Interface edits to an antibody Fv against a FlbD family protein

The target is a flagellar FlbD family protein from Enterobacteriaceae: MKAIIKLSKRATIEKQGKYGWESESIYEPIFINVDRIETFYFAGLTLIKLASGDRVEVRETPEEIIALLEGEVAA

The starting antibody Fv is: VH: QVQLQESGPGLVAPSQSLSITCTVSGFSITRKLFNWVRQPPGKGLEWLGMIWPKGAVNYNSALKSRLSISKDNSKSQVFLKMNSLHTDDTARYYCARIKGLNLAYWGQGTTLTVSS VL: DIVLTQSPASLSASVGETVTITCRASGNIYNFLAWYQQKQGKSPQLLVYYANNLADGVPSRFSGSGSGTQYSLKINSLQPDDFGSYYCQHSYNYPWTFGGGTKLEIK

This is the structural model for those sequences.
């Protein structure tokens, strides 16, 4: 059985601003099968290593993601 | 109640291998994260590693070449294996389950003595 | 690897006193620091998580503080049940590591 969780993936947009080239972070929904998550840790954002070898930066904390993986409701 | 119970051989000769089992009751281990921690007599705690739900493992850097952590979801068991034992591996070995990023639930531990 | 240095290594104090145990990290751990209490012959128990949050059931005379690389555990009005060993532990990145421990003994 697969479980899908929704996380907030960081994406960087580059655009022409008043002072030249500017980078901006936005957060997009990403739906991840929990079975594809290998590991993760915090480094400013949460860095998730997926089974594919891809890495995703998300706004959710490691503690929040562990709760989602475990399917537990906080008491 | 969460229950974690470690079991192992108790006494092992140097150069042999160790196998310790953490048996879990009261819940499914499939989506849980488990840690192994050891404590030599009269000394501090040493983190050995953490197994993730899909089986990936983060290991203690100094011991990585000798450690293997695995699990069997259908048996509700988590395993610690260590080869090339020496007397410095004498310790109490604990399994622990996290809540958040914290070792919130501990077994009672099982003692390993490495001696000829 | 991040090394946690606890001080003091041992400490004698009387019931009713206030003590402070420190934990210094070799790099920023962003408050991903926990404190554990271990009474002789028992498994460790979580006291404090994320630097300053008390675990369930922990008396308010315990408090955690700090940030960056410097963290402390304070115990006000020591009780007989507080004597034992205390460990800090970071969960910032891998590997996780414990401090060397502080043994708190009755004077």
């Amino acid at each position: 059985m697969k479980a899908i969780i929704k996380l907030s993936k960081r994406a960087t947009i580059e655009k022409q601003g008043k002072y030249g080239w500017e980078s901006e972070s936005i957060y997009e929904p990403i739906f991840i099968n929990v079975d594809r998550i290998e590991t993760f840790y915090f480094a400013g954002l949460t860095l998730i290593k997926l089974a594919s070898g891809d890495r995703v930066e998300v706004r959710e904390t490691p503690e929040e993601i562990i709760a989602l993986l475990e399917g537990e409701v906080a008491a | 109640q969460v229950q974690l119970q470690e079991s192992g051989p108790g006494l092992v000769a140097p150069s042999q291998s160790l196998s310790i089992t953490c048996t879990v009751s009261g819940f499914s281990i499939t989506r849980k994260l488990f840690n192994w921690v050891r404590q030599p007599p009269g000394k501090g705690l040493e983190w050995l590693g953490m197994i993730w739900p899909k089986g990936a493992v983060n290991y203690n850097s100094a011991l990585k070449s000798r450690l293997s952590i695995s699990k069997d979801n259908s048996k509700s068991q988590v395993f610690l294996k260590m080869n090339s034992l020496h007397t410095d591996d004498t310790a109490r070995y604990y399994c622990a389950r996290i809540k958040g990023l914290n070792l919130a639930y501990w077994g009672q531990g099982t003692t390993l003595t490495v001696s000829s | 690897d991040i090394v946690l240095t606890q001080s003091p290594a041992s400490l004698s104090a009387s019931v009713g006193e206030t003590v402070t145990i420190t934990c210094r990290a070799s790099g920023n751990i962003y408050n991903f620091l926990a404190w554990y209490q271990q009474k002789q012959g028992k498994s460790p128990q979580l006291l404090v998580y994320y630097a300053n949050n008390l675990a369930d059931g922990v008396p308010s005379r315990f408090s955690g503080s700090g940030s960056g690389t410097q963290y402390s555990l304070k115990i006000n009005s020591l009780q007989p049940d507080d004597f034992g060993s205390y460990y800090c532990q970071h969960s910032y990145n891998y590997p996780w590591t414990f401090g060397g421990g502080t043994k708190l003994e009755i004077k």

The site combines a target strand, Glu38 to Phe42, with nearby loop and helix residues. Heavy Trp52 and light Tyr30, Phe32, Tyr92 and Tyr94 line the strand, while heavy Ile98 and Leu101 meet target Ile66 on a helix. Antibody residues are marked heavy or light and numbered sequentially along each chain.

All structures and outcomes here are computed, not measured. Each step edits the best design so far, called the working design, and is compared with it.

Step 1. Changing heavy tryptophan 52 to tyrosine is predicted to reduce affinity. The tryptophan lies against target Glu38, Thr39 and Phe40. A smaller ring may cover less of that strand in this setting, but the tyrosine cannot be placed reliably, so the cause is uncertain. The starting design stays.

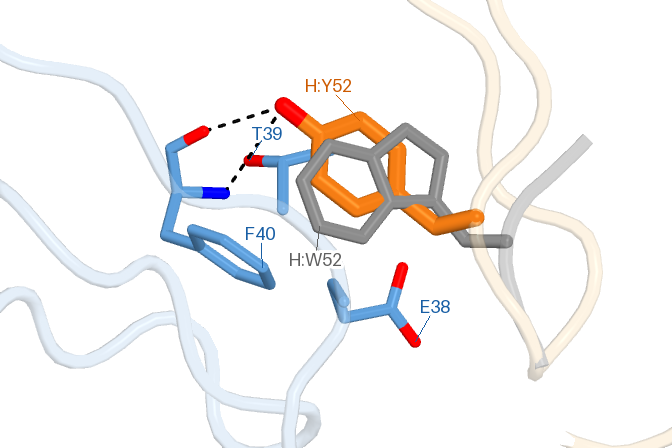
Heavy tryptophan 52 (gray) to tyrosine (orange), with target Glu38, Thr39 and Phe40 in blue. Here and below, any dashes link polar atoms that lie close in one sampled model; some don't hold up in repeat predictions, and the text doesn't count them.

Step 2. For heavy proline 53 to histidine, predicted binding is much higher. The proline makes no consistent contact, whereas histidine hydrogen bonds to the backbone of target Val34 and Ile37 and rests against Ile37 and Leu69. Its ring probably suits this spot by offering both polar nitrogens and a flat packing surface. The edit joins the working design.

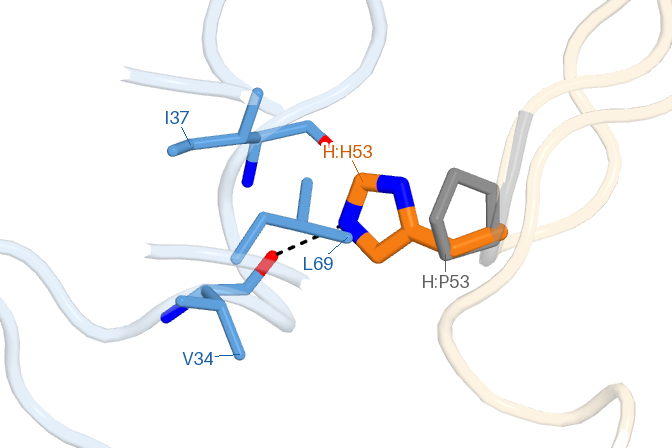
Heavy proline 53 to histidine, with target Val34, Ile37 and Leu69.

Step 3. The heavy isoleucine 98 to phenylalanine variant, modelled with the target, is seemingly a far weaker binder. Isoleucine makes a hydrophobic contact with target Ile66. The larger ring may not fit there, though its position is too uncertain to confirm a clash. The edit is dropped.

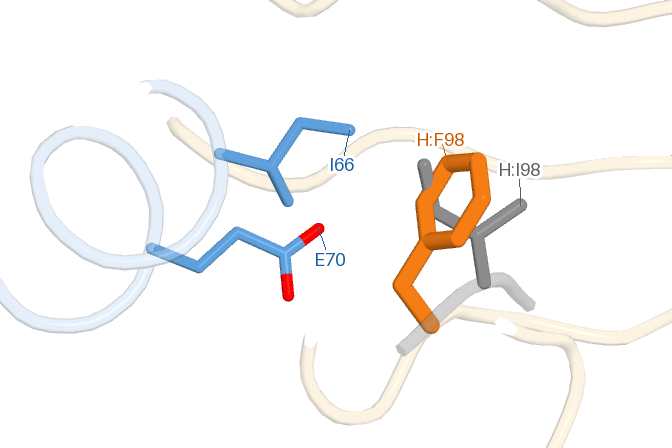
Heavy isoleucine 98 to phenylalanine, with target Ile66 and Glu70.

Step 4. With light phenylalanine 32 to arginine and light asparagine 53 to lysine, the variant is a better predicted binder than the working design. Arginine keeps the contact with target Phe42 and adds a salt bridge to target Glu63. Light residue 53 has no lasting contact before or after, so the charge pair is the likelier cause, although neither edit is tested alone. Both are carried forward.

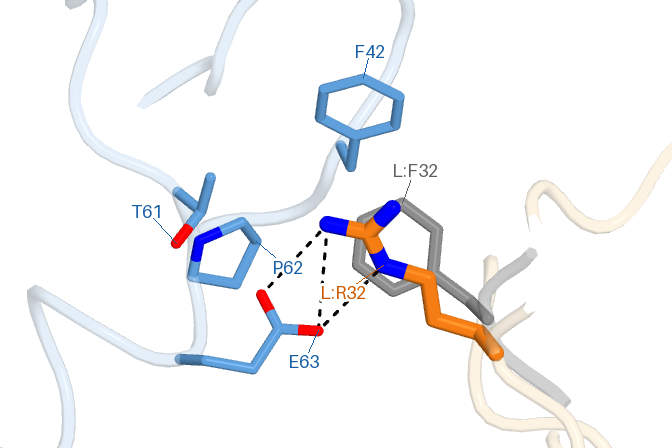
Light phenylalanine 32 to arginine, with target Phe42, Thr61, Pro62 and Glu63.

Step 5. In this model, heavy isoleucine 98 to valine with light arginine 32 to tyrosine appears to leave the antibody worse at binding. Valine only grazes target Ile66 and Glu70, while heavy Leu33 picks up contact with Ile66. Tyrosine still meets target Phe42 but, being neutral, loses the salt bridge to Glu63, which may explain the decline. Neither edit is kept.

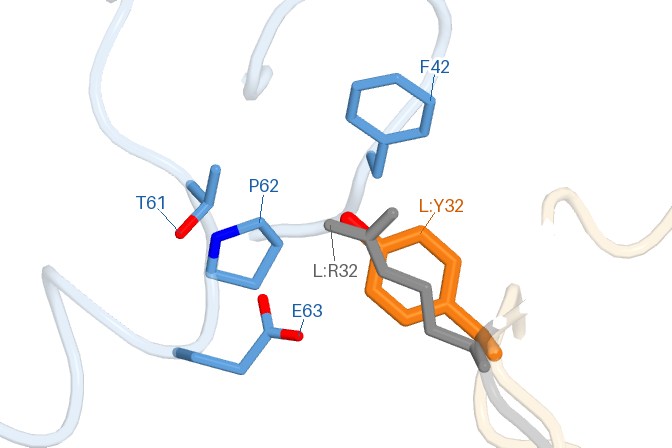
Light arginine 32 to tyrosine, with target Phe42, Thr61, Pro62 and Glu63.

Step 6. Consider heavy histidine 53 to valine, which sharply worsens predicted binding. Valine's side chain cannot hydrogen bond to the backbone of target Val34 and Ile37, and it merely brushes Val34, Asp35 and Leu69. Heavy Lys54 also loses contact with target Asp35. Histidine's reach and polarity both seem to matter, and it stays.

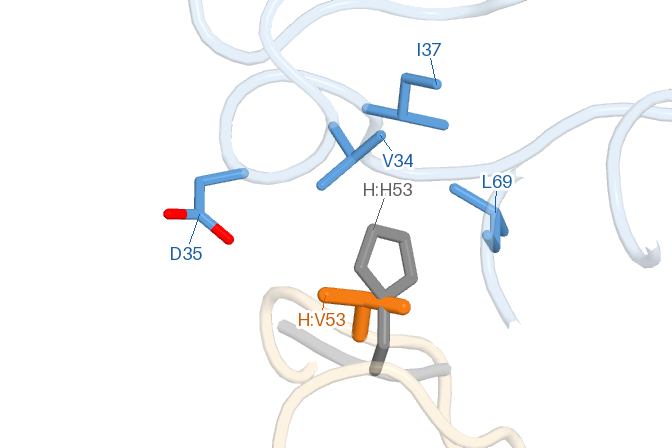
Heavy histidine 53 to valine, with target Val34, Asp35, Ile37 and Leu69.

Step 7. Incorporating heavy glycine 100 to arginine and light tyrosine 50 to methionine is expected to reduce affinity. Glycine skims target Ile66, and arginine skims Ile66 and Glu63 without forming a salt bridge. Light residue 50 hardly meets Glu63 in either form. Light Tyr94 even regains a hydrogen bond to the target Phe40 backbone that it has in the starting design, so the contacts do not explain the loss. Both edits are dropped.

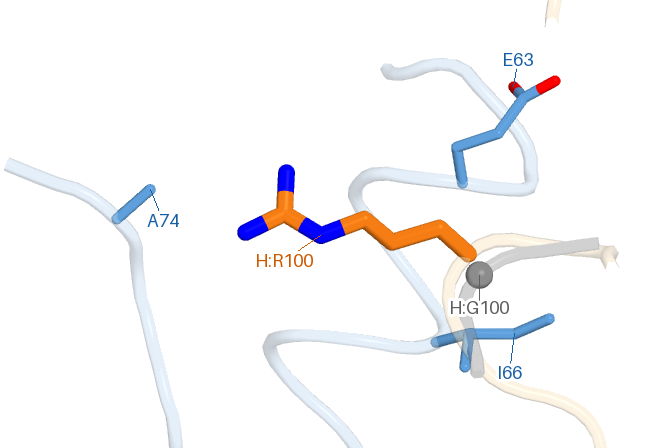
Heavy glycine 100 to arginine, with target Glu63, Ile66 and Ala74.

Step 8. For light tyrosine 50 to isoleucine with light tyrosine 94 to isoleucine, computed binding is lower. Light residue 50 remains at the fringe of target Glu63, but light residue 94 loses its contact with target Tyr41. Heavy Trp52 and Ala56 also come away from target Glu38. An aromatic ring may be needed to reach Tyr41, though the paired edits cannot be separated. Both tyrosines stay.

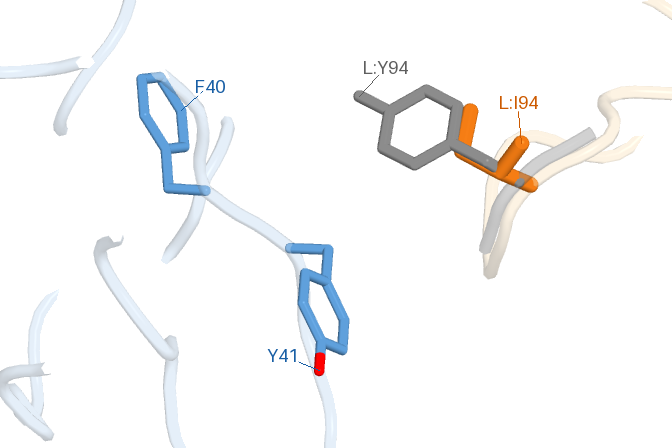
Light tyrosine 94 to isoleucine, with target Phe40 and Tyr41.

Step 9. The variant with heavy tryptophan 52 to tyrosine and heavy isoleucine 98 to valine, modelled in the complex, is seemingly a stronger binder. Tyrosine keeps the contacts with target Glu38, Thr39 and Phe40 and adds a hydrogen bond to the Phe40 backbone. Valine loosens its hold on target Ile66, which heavy Leu33 now meets. Both edits belong to earlier losing variants (steps 1 and 5), so their value probably depends on context, such as heavy His53 now sitting beside the tyrosine. The pair shares the credit and is carried forward.

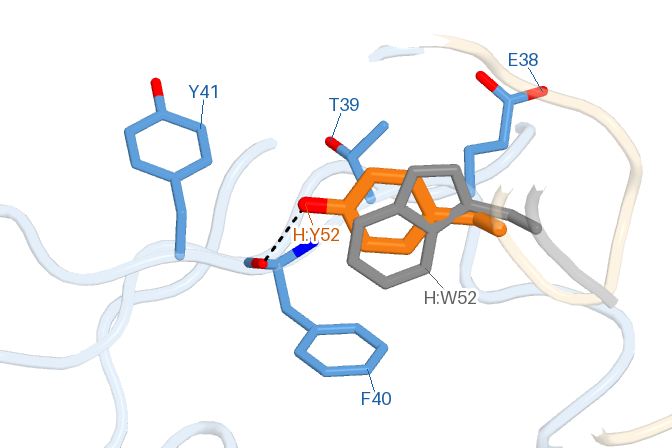
Heavy tryptophan 52 to tyrosine, with target Glu38, Thr39, Phe40 and Tyr41.

Step 10. With heavy tyrosine 52 to phenylalanine and heavy leucine 101 to arginine, the variant is a far worse predicted binder than the working design. Lacking the hydroxyl, phenylalanine loses the hydrogen bond to target Phe40 and the contact with Glu38. Arginine gains a salt bridge to target Glu63 but gives up leucine's contact with Phe42, and heavy Arg31 leaves target Leu69. The new charge pair apparently cannot repay these losses, and neither edit is kept.

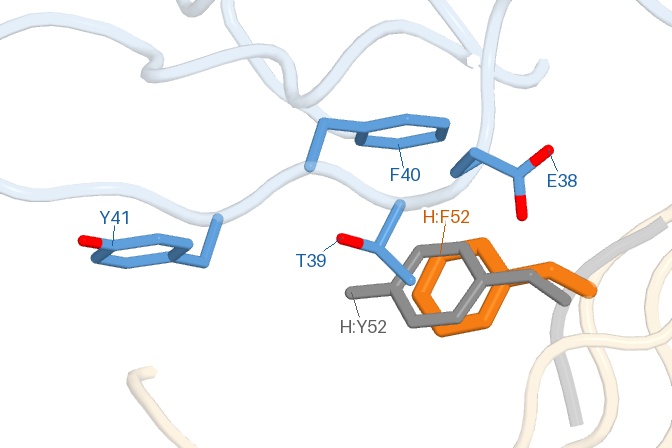
Heavy tyrosine 52 to phenylalanine, with target Glu38, Thr39, Phe40 and Tyr41.

Step 11. In this model, light tyrosine 94 to phenylalanine appears to leave binding about the same. Either ring lies against target Tyr41, suggesting that the hydroxyl adds little here. The working design keeps tyrosine.

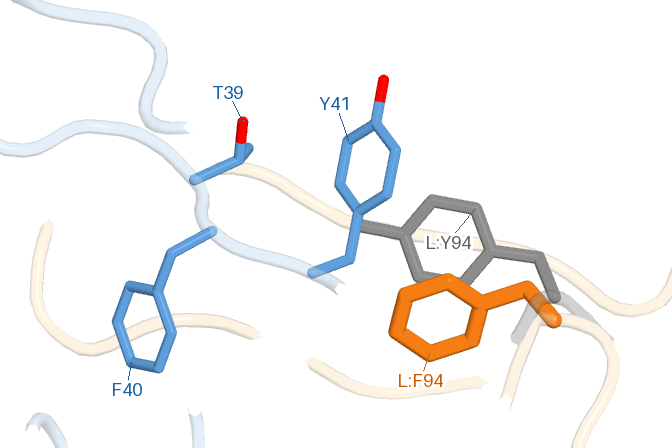
Light tyrosine 94 to phenylalanine, with target Thr39, Phe40 and Tyr41.

Step 12. Consider light tyrosine 92 to valine, which tends to leave predicted binding alone. Tyrosine rests on target Phe42, whereas valine only brushes Tyr41 and Phe42. Light Asn93 takes over the Tyr41 contact from light Tyr94, so the loop may adjust enough to absorb the change. The edit is not kept.

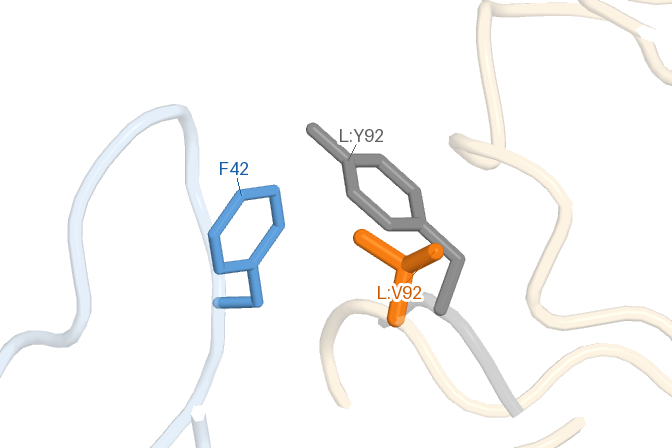
Light tyrosine 92 to valine, with target Phe42.

Step 13. Incorporating heavy histidine 53 to phenylalanine and light arginine 32 to tyrosine is predicted to reduce affinity greatly. Phenylalanine sits against target Val34, Ile37 and Leu69 without histidine's backbone hydrogen bonds. Tyrosine meets target Phe42 without the Glu63 salt bridge, and heavy Arg31 loses target Leu69. Packing alone seems a poor substitute for these polar interactions, though each edit's share is unknown. Both are dropped.

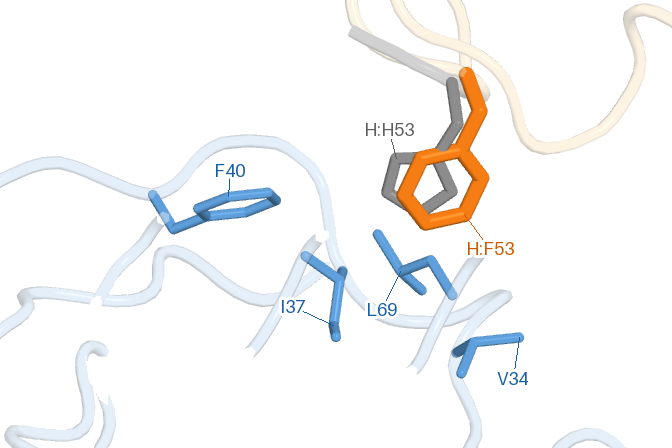
Heavy histidine 53 to phenylalanine, with target Val34, Ile37, Phe40 and Leu69.

Step 14. For heavy glycine 100 to tyrosine, computed binding is roughly steady. Glycine makes only glancing contact with target Glu63 and Ile66, and tyrosine only with Glu63. The added ring seems to find little surface to cover, and glycine stays.

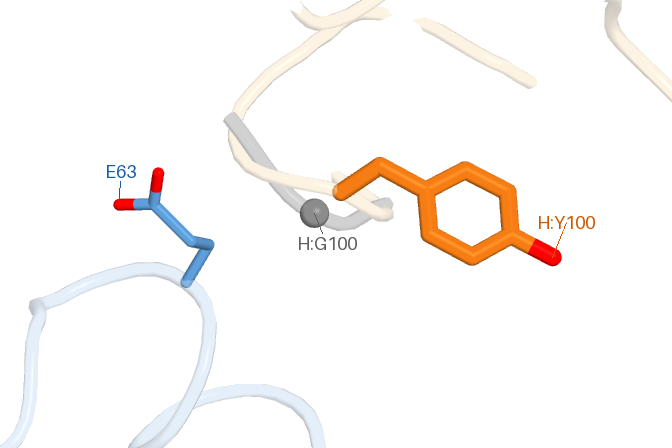
Heavy glycine 100 to tyrosine, with target Glu63.

Step 15. The variant with light arginine 32 to glutamine and light tyrosine 50 to leucine, modelled with the target, is seemingly a much weaker binder. Shorter and uncharged, glutamine loses both the target Phe42 contact and the Glu63 salt bridge. Light residue 50 stays in marginal contact with Glu63, so losing arginine is the likelier cause, although every variant replacing light Tyr50 has also fared worse. Neither edit is kept.

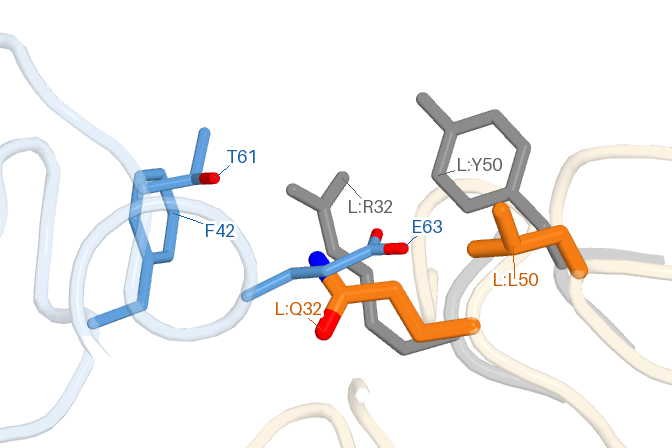
Light arginine 32 to glutamine and light tyrosine 50 to leucine, with target Phe42, Thr61 and Glu63.

Step 16. With heavy tyrosine 52 to serine and light tyrosine 94 to tryptophan, the variant is a far worse predicted binder than the working design. Serine may be too small to span target Glu38 to Phe40, and tryptophan too bulky beside target Tyr41. Neither can be placed with confidence, so both ideas are tentative. The edits are dropped.

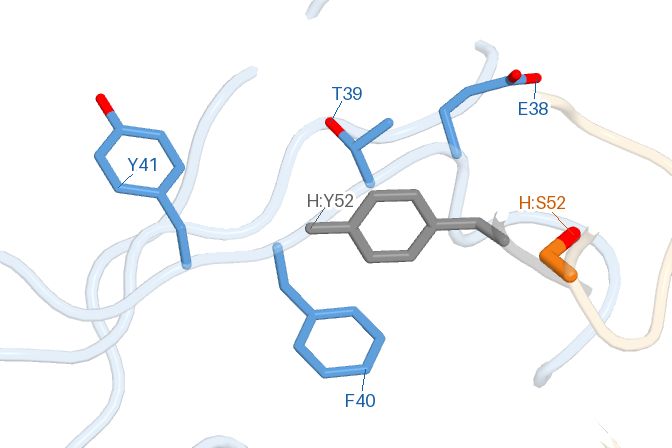
Heavy tyrosine 52 to serine, with target Glu38, Thr39, Phe40 and Tyr41.

The best design overall comes from step 9 and carries heavy Tyr52, His53 and Val98 with light Arg32 and Lys53. It is predicted to bind far better than the start, with moderate confidence in the modelled interface.

Its sequence is: VH: QVQLQESGPGLVAPSQSLSITCTVSGFSITRKLFNWVRQPPGKGLEWLGMIYHKGAVNYNSALKSRLSISKDNSKSQVFLKMNSLHTDDTARYYCARVKGLNLAYWGQGTTLTVSS VL: DIVLTQSPASLSASVGETVTITCRASGNIYNRLAWYQQKQGKSPQLLVYYANKLADGVPSRFSGSGSGTQYSLKINSLQPDDFGSYYCQHSYNYPWTFGGGTKLEIK

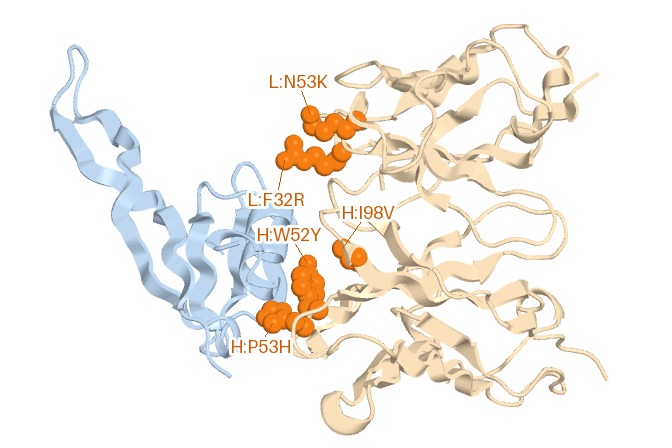
The final complex, with the target pale blue, the antibody pale orange and side chains that differ from the start as orange spheres.

Against this target, the predictions favor side chains that pack and make a polar interaction at once. The clearest case is histidine at heavy 53, which bonds to the backbone of target Val34 and Ile37. Arginine at light 32 covers target Phe42 while pairing with Glu63. Tyrosine at heavy 52 lies along the strand and bonds to the target Phe40 backbone, though it is favored only in the company of heavy His53 and Val98.

Around these, the predictions favor tyrosine or phenylalanine at light 94 against target Tyr41, a modest aliphatic residue at heavy 98 near target Ile66, and probably leucine at heavy 101. Light 92 tolerates valine and heavy 100 tolerates tyrosine, without gain. The predictions argue against purely hydrophobic residues at heavy 53, neutral ones at light 32 and phenylalanine at heavy 98. Nor is positive charge near target Glu63 enough in itself, since the paired edits placing arginine at heavy 100 or 101 both lower predicted binding.